The target was a TusA-related sulfurtransferase from Pseudomonadales: MSEPIIVDARRLLCPLPVIRLQQAVKKAPKGSLIRVLATDPGVQNDIPAWCRVHQLQVVRLEQIDREWVVEVQA

The starting binder was a nanobody, numbered sequentially along its chain: EVQLVESGGGLVQPGGSLRLSCAASGRTSSTAAYGWFRQAPGKGRELVASIFVIGGLTYYPDSVEGRFTISRDNAKRMVYLQMNSLRAEDTAVYYCAAVGEEALSDSDFYWGQGTQVTVSS

Folding the sequences together gives this model.
């Protein structure tokens, strides 16, 4: 199970990318990699903050062109 | 199924403060977050503060960080936005929003009618 669960949150405003991540974490098997795709730059701050509160690891945080890729270990 | 009513907007001088209130009613048990958004003339709607129901995590964009504070009173079903050090560029209609845990886009949010904030000397 090495393929990430994709959460496409591009063109969604905060807090939606975090809400969509929360939905995915809730359904994901433990240990799953979840990849959030976003365009709202707020995700660089709010996803890591949300993960800290919920004791989840952010394992990737990148900006590629004008898009953000954030990966979280469920 | 969630109704939101904003109040507290008005005219204020630069450097002044305002506190906005949002009364939530209806079926709020599945709400994951509340937010305050604003829309200035000729601009898109932008988030200025959000608060998660579980854990109380708050978020602010850089434009208002340190000046605005979102808070909740769960017993009264109220969401507040304290706005300090107001600037002319903060002039906008401010909207309260409730974000359900199953929301997929902002068309799934519950929105208030908005309250006008005008910062002018």
């Amino acid at each position: 199970m090495s393929e990430p669960i994709i959460v496409d949150a591009r063109r969604l405003l905060c807090p939606l990318p975090v809400i969509r991540l929360q939905q995915a974490v809730k359904k994901a098997p433990k240990g799953s990699l979840i990849r959030v795709l976003a365009t709202d730059p707020g995700v660089q701050n709010d996803i890591p903050a949300w993960c800290r509160v919920h004791q989840l690891q952010v394992v990737r945080l990148e900006q590629i062109d004008r898009e953000w890729v954030v990966e979280v270990q469920a | 199924e969630v109704q939101l009513v904003e109040s507290g907007g008005g005219l204020v001088q630069p450097g002044g403060s305002l506190r906005l209130s949002c009364a939530a009613s209806g079926r709020t048990s599945s709400t994951a977050a509340y937010g305050w958004f604003r829309q200035a003339p000729g601009k898109g709607r932008e988030l200025v503060a959000s608060i998660f129901v579980i854990g109380g995590l708050t978020y602010y964009p850089d434009s208002v960080e340190g000046r605005f504070t979102i808070s909740r009173d769960n017993a009264k079903r109220m969401v507040y936005l304290q706005m300090n050090s107001l600037r002319a560029e903060d002039t906008a209609v401010y909207y309260c929003a409730a974000v359900g845990e199953e929301a997929l886009s902002d068309s799934d949010f519950y929105w208030g009618q908005g309250t006008q904030v005008t910062v002018s000397s």

All structures and outcomes here were predicted by a structural model, so they are plausible but untested by experiment.

## Design 1: Y59N and S105A

The binder's Y59, in CDR2, rested against target residues C14, G42 and D46, while S105, in CDR3, grazed target L16. With Y59N and S105A, the design outperformed the starting nanobody in silico and became the baseline.

N59 formed a hydrogen bond to target D46, and A105 lightly touched target L12 and L16. Elsewhere, binder A32 reached target I19 and binder F37 and D106 engaged target L13, although binder E101 lost its salt bridge to target K26. A short amide may suit the acidic D46 better than a bulky ring does, but neither mutation was tested alone.

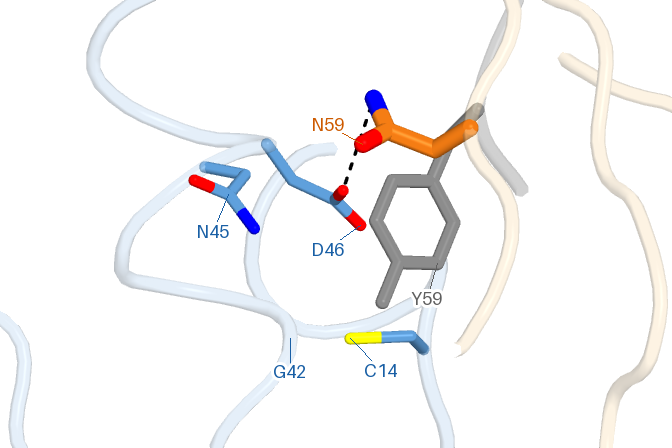
Y59N is shown with the old side chain in gray, the new one in orange, and target C14, G42, N45 and D46 in blue. The close-ups each come from a single predicted structure, whose polar contacts are dashed; some don't hold up in repeat predictions, and the text doesn't count them.

## Design 2: A32K, F52I and E101L

Binder A32 in CDR1 touched target I19, F52 in CDR2 covered target P15, V18, I19 and W50, and E101 in CDR3 made a backbone hydrogen bond to target Q23. Predicted binding was far weaker after A32K, F52I and E101L, so the baseline stood.

The model could not place this binder reliably. A charged lysine beside a nonpolar patch and the loss of the ring covering that patch are both possible causes.

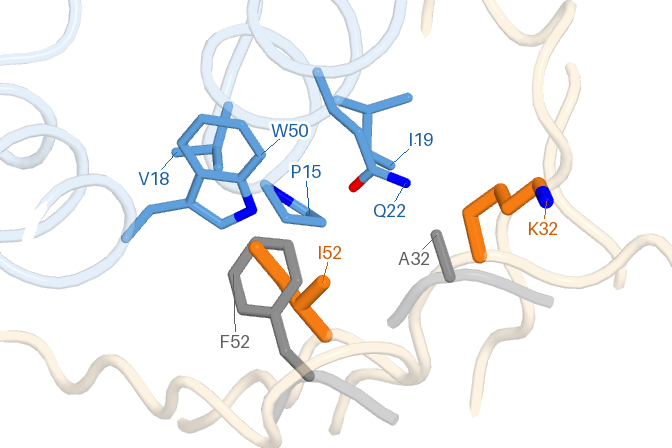
F52I and A32K are shown near target P15, V18, I19 and W50.

## Design 3: S50I and E101F

S50I enlarged a CDR2 residue lying against target P15, and E101F put a ring on the residue whose backbone bonded to target Q23. The pair underperformed the baseline in silico by a wide margin and was dropped.

No dependable arrangement of the complex emerged. Isoleucine may have crowded target P15, or phenylalanine may have suited the polar surroundings of Q23 poorly.

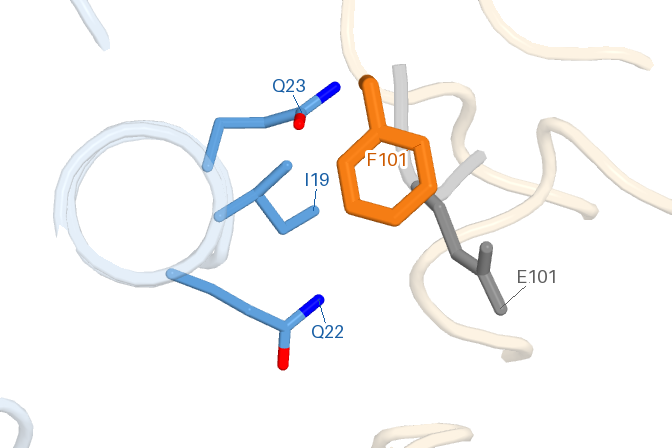
E101F is shown beside target I19, Q22 and Q23.

## Design 4: N59Y, A105S and D106E

N59Y and A105S restored starting residues, while D106E lengthened an acidic CDR3 side chain. In the baseline, N59 bonded to target D46, A105 grazed target L12 and L16, and D106 lay against target L13 and bonded to its backbone. The mutations were predicted to destabilize the complex and were not kept.

Y59 recovered its original contacts and binder E101 its salt bridge, but both hydrogen bonds disappeared, as did packing by binder A32, F37 and S50. S105 and E106 only skimmed the target. The regained contacts apparently did not offset these losses.

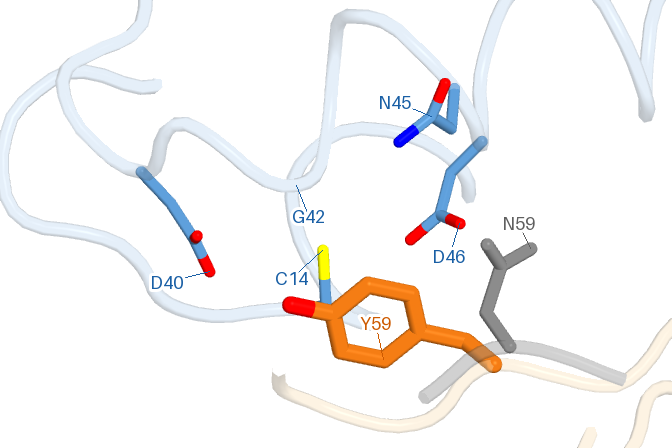
N59Y is shown with target C14, G42, N45 and D46.

## Design 5: F52M and L104Q

Binder F52 sat on target P15, V18, I19 and W50. L104, in CDR3, leaned on target R20 and made a backbone hydrogen bond to it. F52M with L104Q gave stronger predicted binding, and both mutations entered the baseline.

Q104 kept the backbone bond and added hydrogen bonds to target R20 and Q23, whereas M52 retained only target V18. Glutamine can both donate and accept hydrogen bonds, so its gains may have outweighed the reduced packing at position 52.

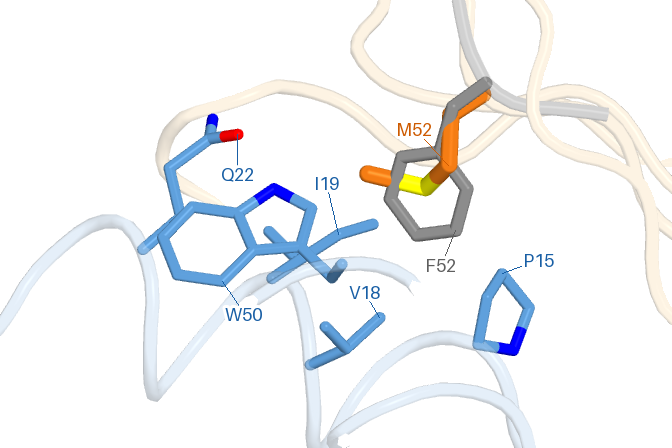
F52M is shown against target P15, V18, I19 and W50.

## Design 6: L57F and D106L

Binder L57, in CDR2, touched A49 and W50 on a target helix. D106 now lay against target L12 and L13, still bonded to the L13 backbone. L57F and D106L were predicted to destabilize the complex greatly, leaving the baseline unchanged.

F57 contacted target D46 and A49 but missed W50. L106 found no lasting contact, and binder F37 and F109 came away from target L13. The binder seems to have given up its hold on that target loop for little in return.

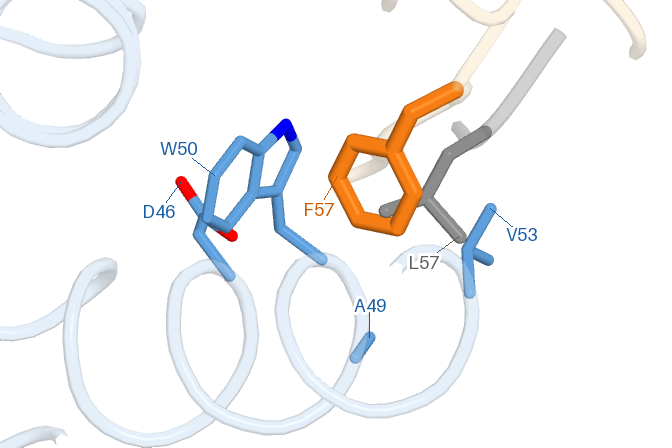
L57F is shown beside target D46, A49, W50 and V53.

## Design 7: M52F, L57F and D106L

The same two mutations were next combined with M52F. In the baseline, binder M52 touched target V18, L57 touched target A49 and W50, and D106 held target L12 and L13. This design far outperformed the baseline in silico and replaced it.

F52 covered target P15, V18 and I19, F57 spread across target D46, A49, W50 and V53, and L106 met target L16. Binder N59 hydrogen-bonded to target N45, D46 and the G42 backbone, although binder A32, F37 and S50 lost packing contacts.

Only position 52 distinguished this design from design 6, so phenylalanine there made the difference in this setting. Its rigid ring may have seated the binder so that F57 and L106 could fit. A mutation's value can depend heavily on the rest of the interface.

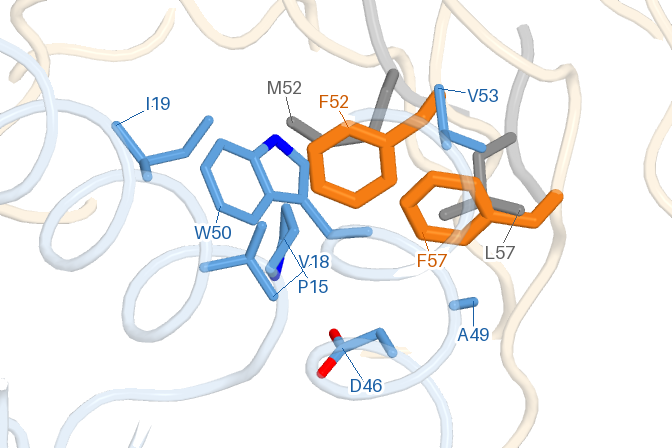
L57F and M52F are shown with target P15, V18, I19, D46, A49, W50 and V53.

## Design 8: F57Y and A103P

F57Y added a hydroxyl to the ring lying on target D46, A49, W50 and V53. A103P altered a CDR3 residue with a backbone hydrogen bond to target Q23. Predicted binding was much weaker, and design 7 remained the baseline.

The binder's position was too uncertain to read contacts from. Proline lacks a backbone NH and restricts loop shape, while the hydroxyl may have been costly to bury.

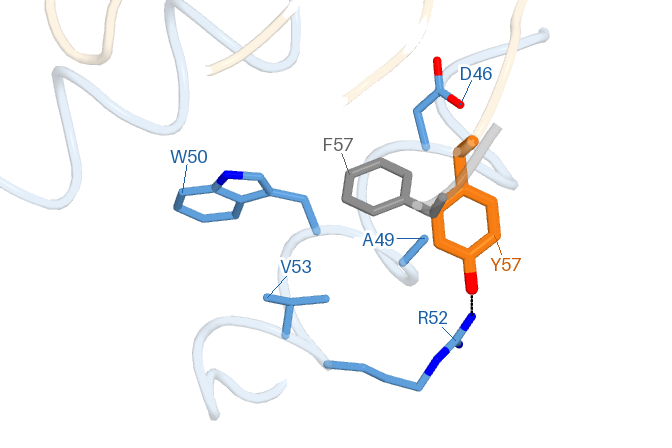
F57Y is shown near target D46, A49, W50, R52 and V53.

## Design 9: A33L, F52M and F57Y

Binder A33, in CDR1, just reached target P15, while F52 and F57 covered the patches around target V18 and A49, respectively. With A33L, F52M and F57Y, the design underperformed badly in silico and was set aside.

The model found no trustworthy placement. Losing F52 is a reasonable suspect given designs 6 and 7, but either accompanying mutation could have contributed.

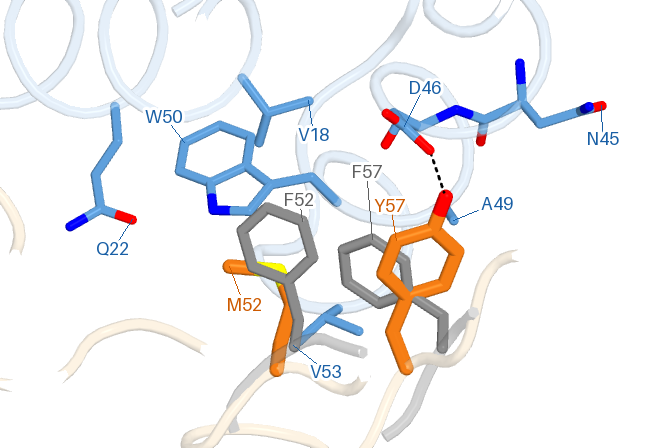
F57Y and F52M are shown with target V18, D46, A49, W50 and V53.

## Design 10: E101G and Q104S

Binder E101 bonded to target Q23 through the backbone, and Q104 lay along target R20 while bonding to both R20 and Q23. E101G and Q104S made predicted binding far weaker and were discarded.

G101 preserved the backbone bond, but S104 only brushed target L12, L16 and R20. Serine was probably too short to replace glutamine, and glycine may also have loosened the loop.

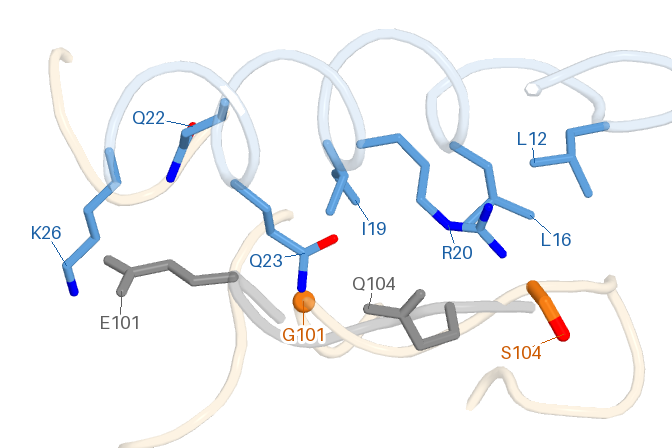
Q104S and E101G are shown near target L12, L16, R20 and Q23.

## Design 11: E101G and A103L

E101G and A103L changed both CDR3 residues that made backbone hydrogen bonds to target Q23. Together they were predicted to destabilize the complex severely, and the baseline held.

There was no reliable structure to explain why. Side chains influence the shape a backbone adopts, so a flexible glycine or a bulkier leucine could have disturbed even these bonds.

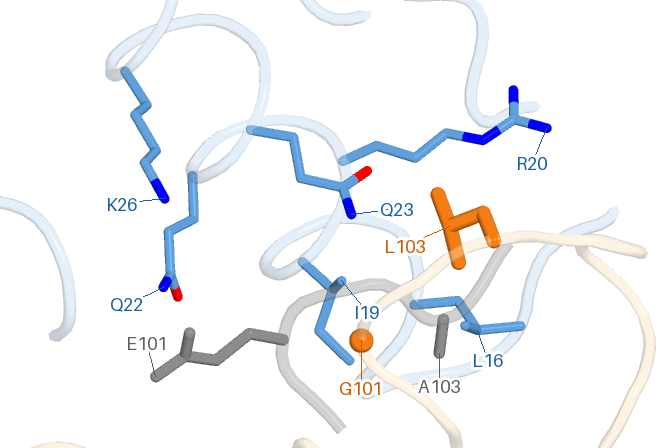
A103L and E101G are shown beside target I19, R20, Q23 and K26.

## Design 12: F57L and N59Y

F57L and N59Y returned two CDR2 positions to their starting residues. F57 had spanned target D46, A49, W50 and V53, and N59 had bonded to target G42, N45 and D46. The design greatly underperformed the baseline in silico and was not retained.

L57 reached only target A49 and W50. Y59 touched target C14, G42 and D46 without hydrogen bonds, and binder Q104 lost its packing against target R20. Reduced coverage of the helix and the missing polar network probably both mattered.

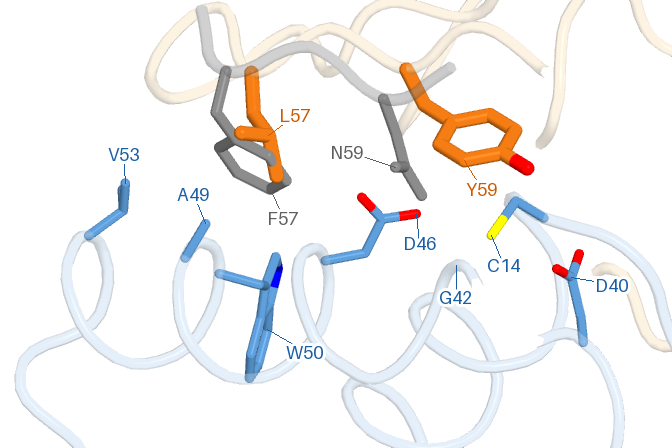
N59Y and F57L are shown with target C14, G42, D46, A49, W50 and V53.

## Design 13: Q104S and L106D

Binder Q104 engaged target R20 and Q23, and L106 rested on target L16. After Q104S and L106D, predicted binding was much weaker, so neither was carried forward.

S104 kept only the backbone bond to target R20, and D106 scarcely reached target L16. Binder A33 gained contact with target P15, but F52 lost target I19 and N59 lost its bonds to target G42 and N45. These changes in CDR2 suggest that mutating CDR3 shifted the whole binder.

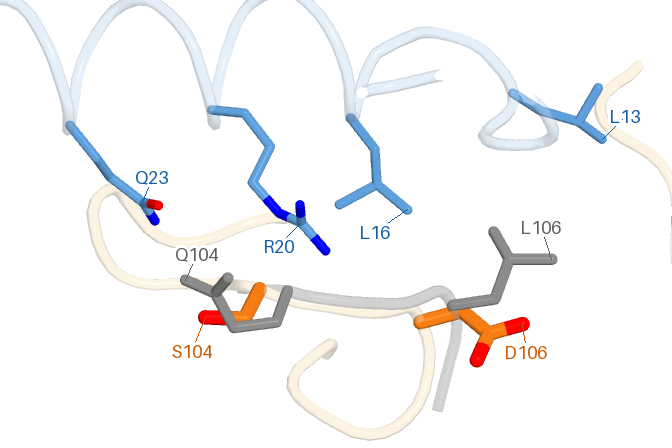
Q104S and L106D are shown near target L13, L16, R20 and Q23.

## Design 14: F57Y and E101D

F57Y modified the ring on target D46, A49, W50 and V53, while E101D shortened the residue bonded to target Q23. The pair was predicted to destabilize the complex markedly and was dropped.

D101 kept its backbone bond. Y57 touched target N45, D46 and A49 but left W50 and V53, and binder N59 lost its bonds to target G42 and N45. The hydroxyl may have drawn the ring toward polar neighbors. Every design containing Y57 fared poorly, though none tested it alone.

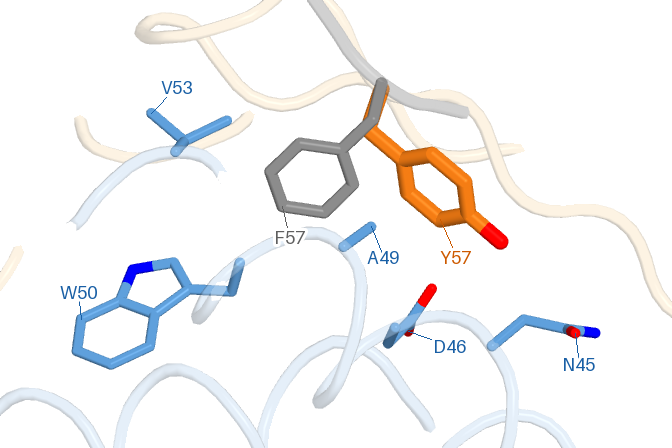
F57Y is shown beside target N45, D46, A49, W50 and V53.

## Design 15: A32K and G55S

Binder A32 made only glancing contact with target I19, as did G55, in CDR2, with target V53. A32K with G55S underperformed heavily in silico, and the baseline stayed in place.

As in design 2, which also contained K32, the binder could not be placed with confidence. Lysine may fit poorly beside the nonpolar target I19, or the CDR2 loop may need glycine's backbone freedom.

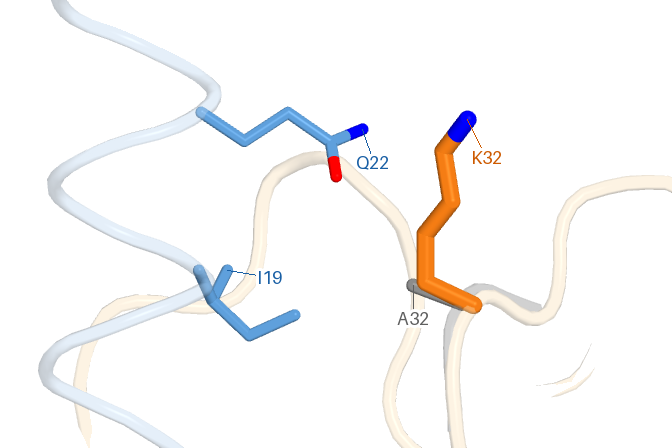
A32K is shown near target I19 and Q22, with the variant superimposed on the baseline's pose.

## Design 16: I54L and G55A

In CDR2, I54 skimmed target V53 and H54, and G55 skimmed V53. Predicted binding was far weaker with I54L and G55A, and both were discarded.

L54 had no persistent contact. A55 settled against target V53 and binder A33 against target P15, but N59 again lost its bonds to target G42 and N45. The new packing may have come at the price of displacing CDR2.

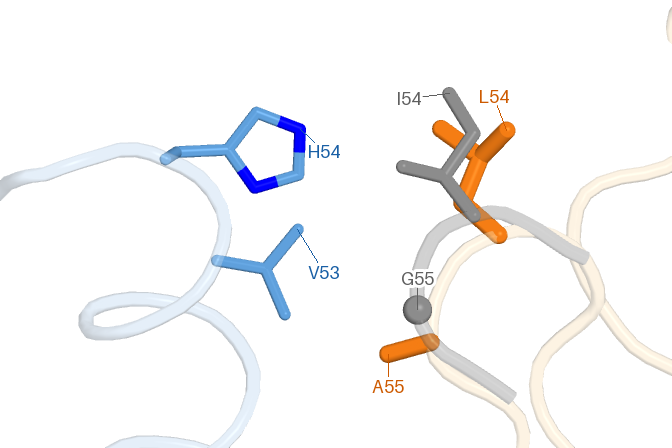
G55A and I54L are shown with target V53 and H54.

## Design 17: L106I and F109Y

Binder L106 and F109, both in CDR3, pressed against target L16. L106I and F109Y were predicted to destabilize the complex sharply and were not kept.

The modelled placement was too uncertain to reveal a cause. Isoleucine branches nearer the backbone than leucine, and tyrosine adds a polar group, so either could have upset a close nonpolar fit.

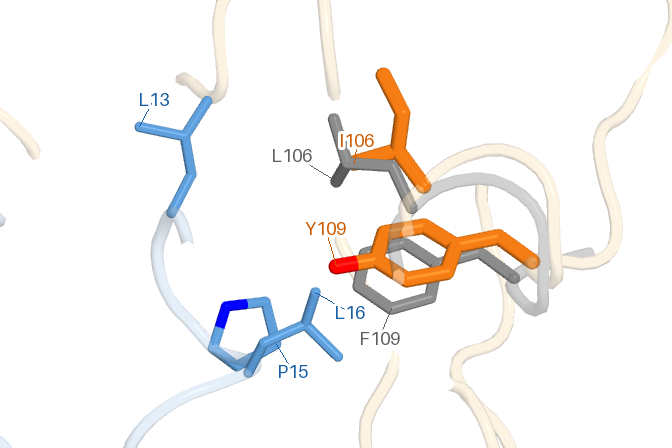
F109Y and L106I are shown near target L13, P15 and L16.

## What the predictions favored

Design 7 was the best overall and far outperformed the starting nanobody in silico. It carried L57F, Y59N, L104Q, S105A and D106L: EVQLVESGGGLVQPGGSLRLSCAASGRTSSTAAYGWFRQAPGKGRELVASIFVIGGFTNYPDSVEGRFTISRDNAKRMVYLQMNSLRAEDTAVYYCAAVGEEAQALSDFYWGQGTQVTVSS

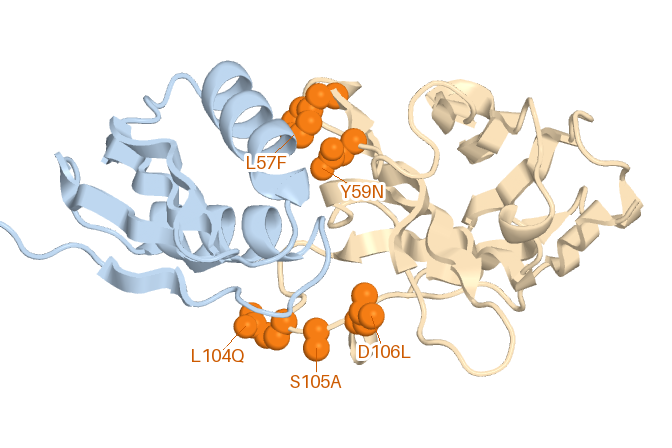
The final complex is shown with the target in pale blue, the binder in pale orange, and side chains that differ from the start as orange spheres.

The predictions favored nonpolar side chains over the target's hydrophobic patches. Binder F52, supported by V99, covered the region of target P15, V18 and I19, and F57 lay along the target helix from D46 to V53. Binder L106 and F109 shared target L16, while framework L47 touched target C14.

At the polar sites, they favored amides of suitable length: binder N59 for target G42, N45 and D46, and binder Q104 for target R20 and Q23. Binder E101 and A103 added backbone hydrogen bonds to that same Q23.

The predictions disfavored designs with tyrosine at binder position 57, serine at 104, lysine at 32 or a replacement for G55, as well as those that altered E101 or A103. These mutations always came with others, so each remains only a suspect. The clearest comparison concerned position 52, where phenylalanine was strongly favored over methionine once F57 and L106 were present.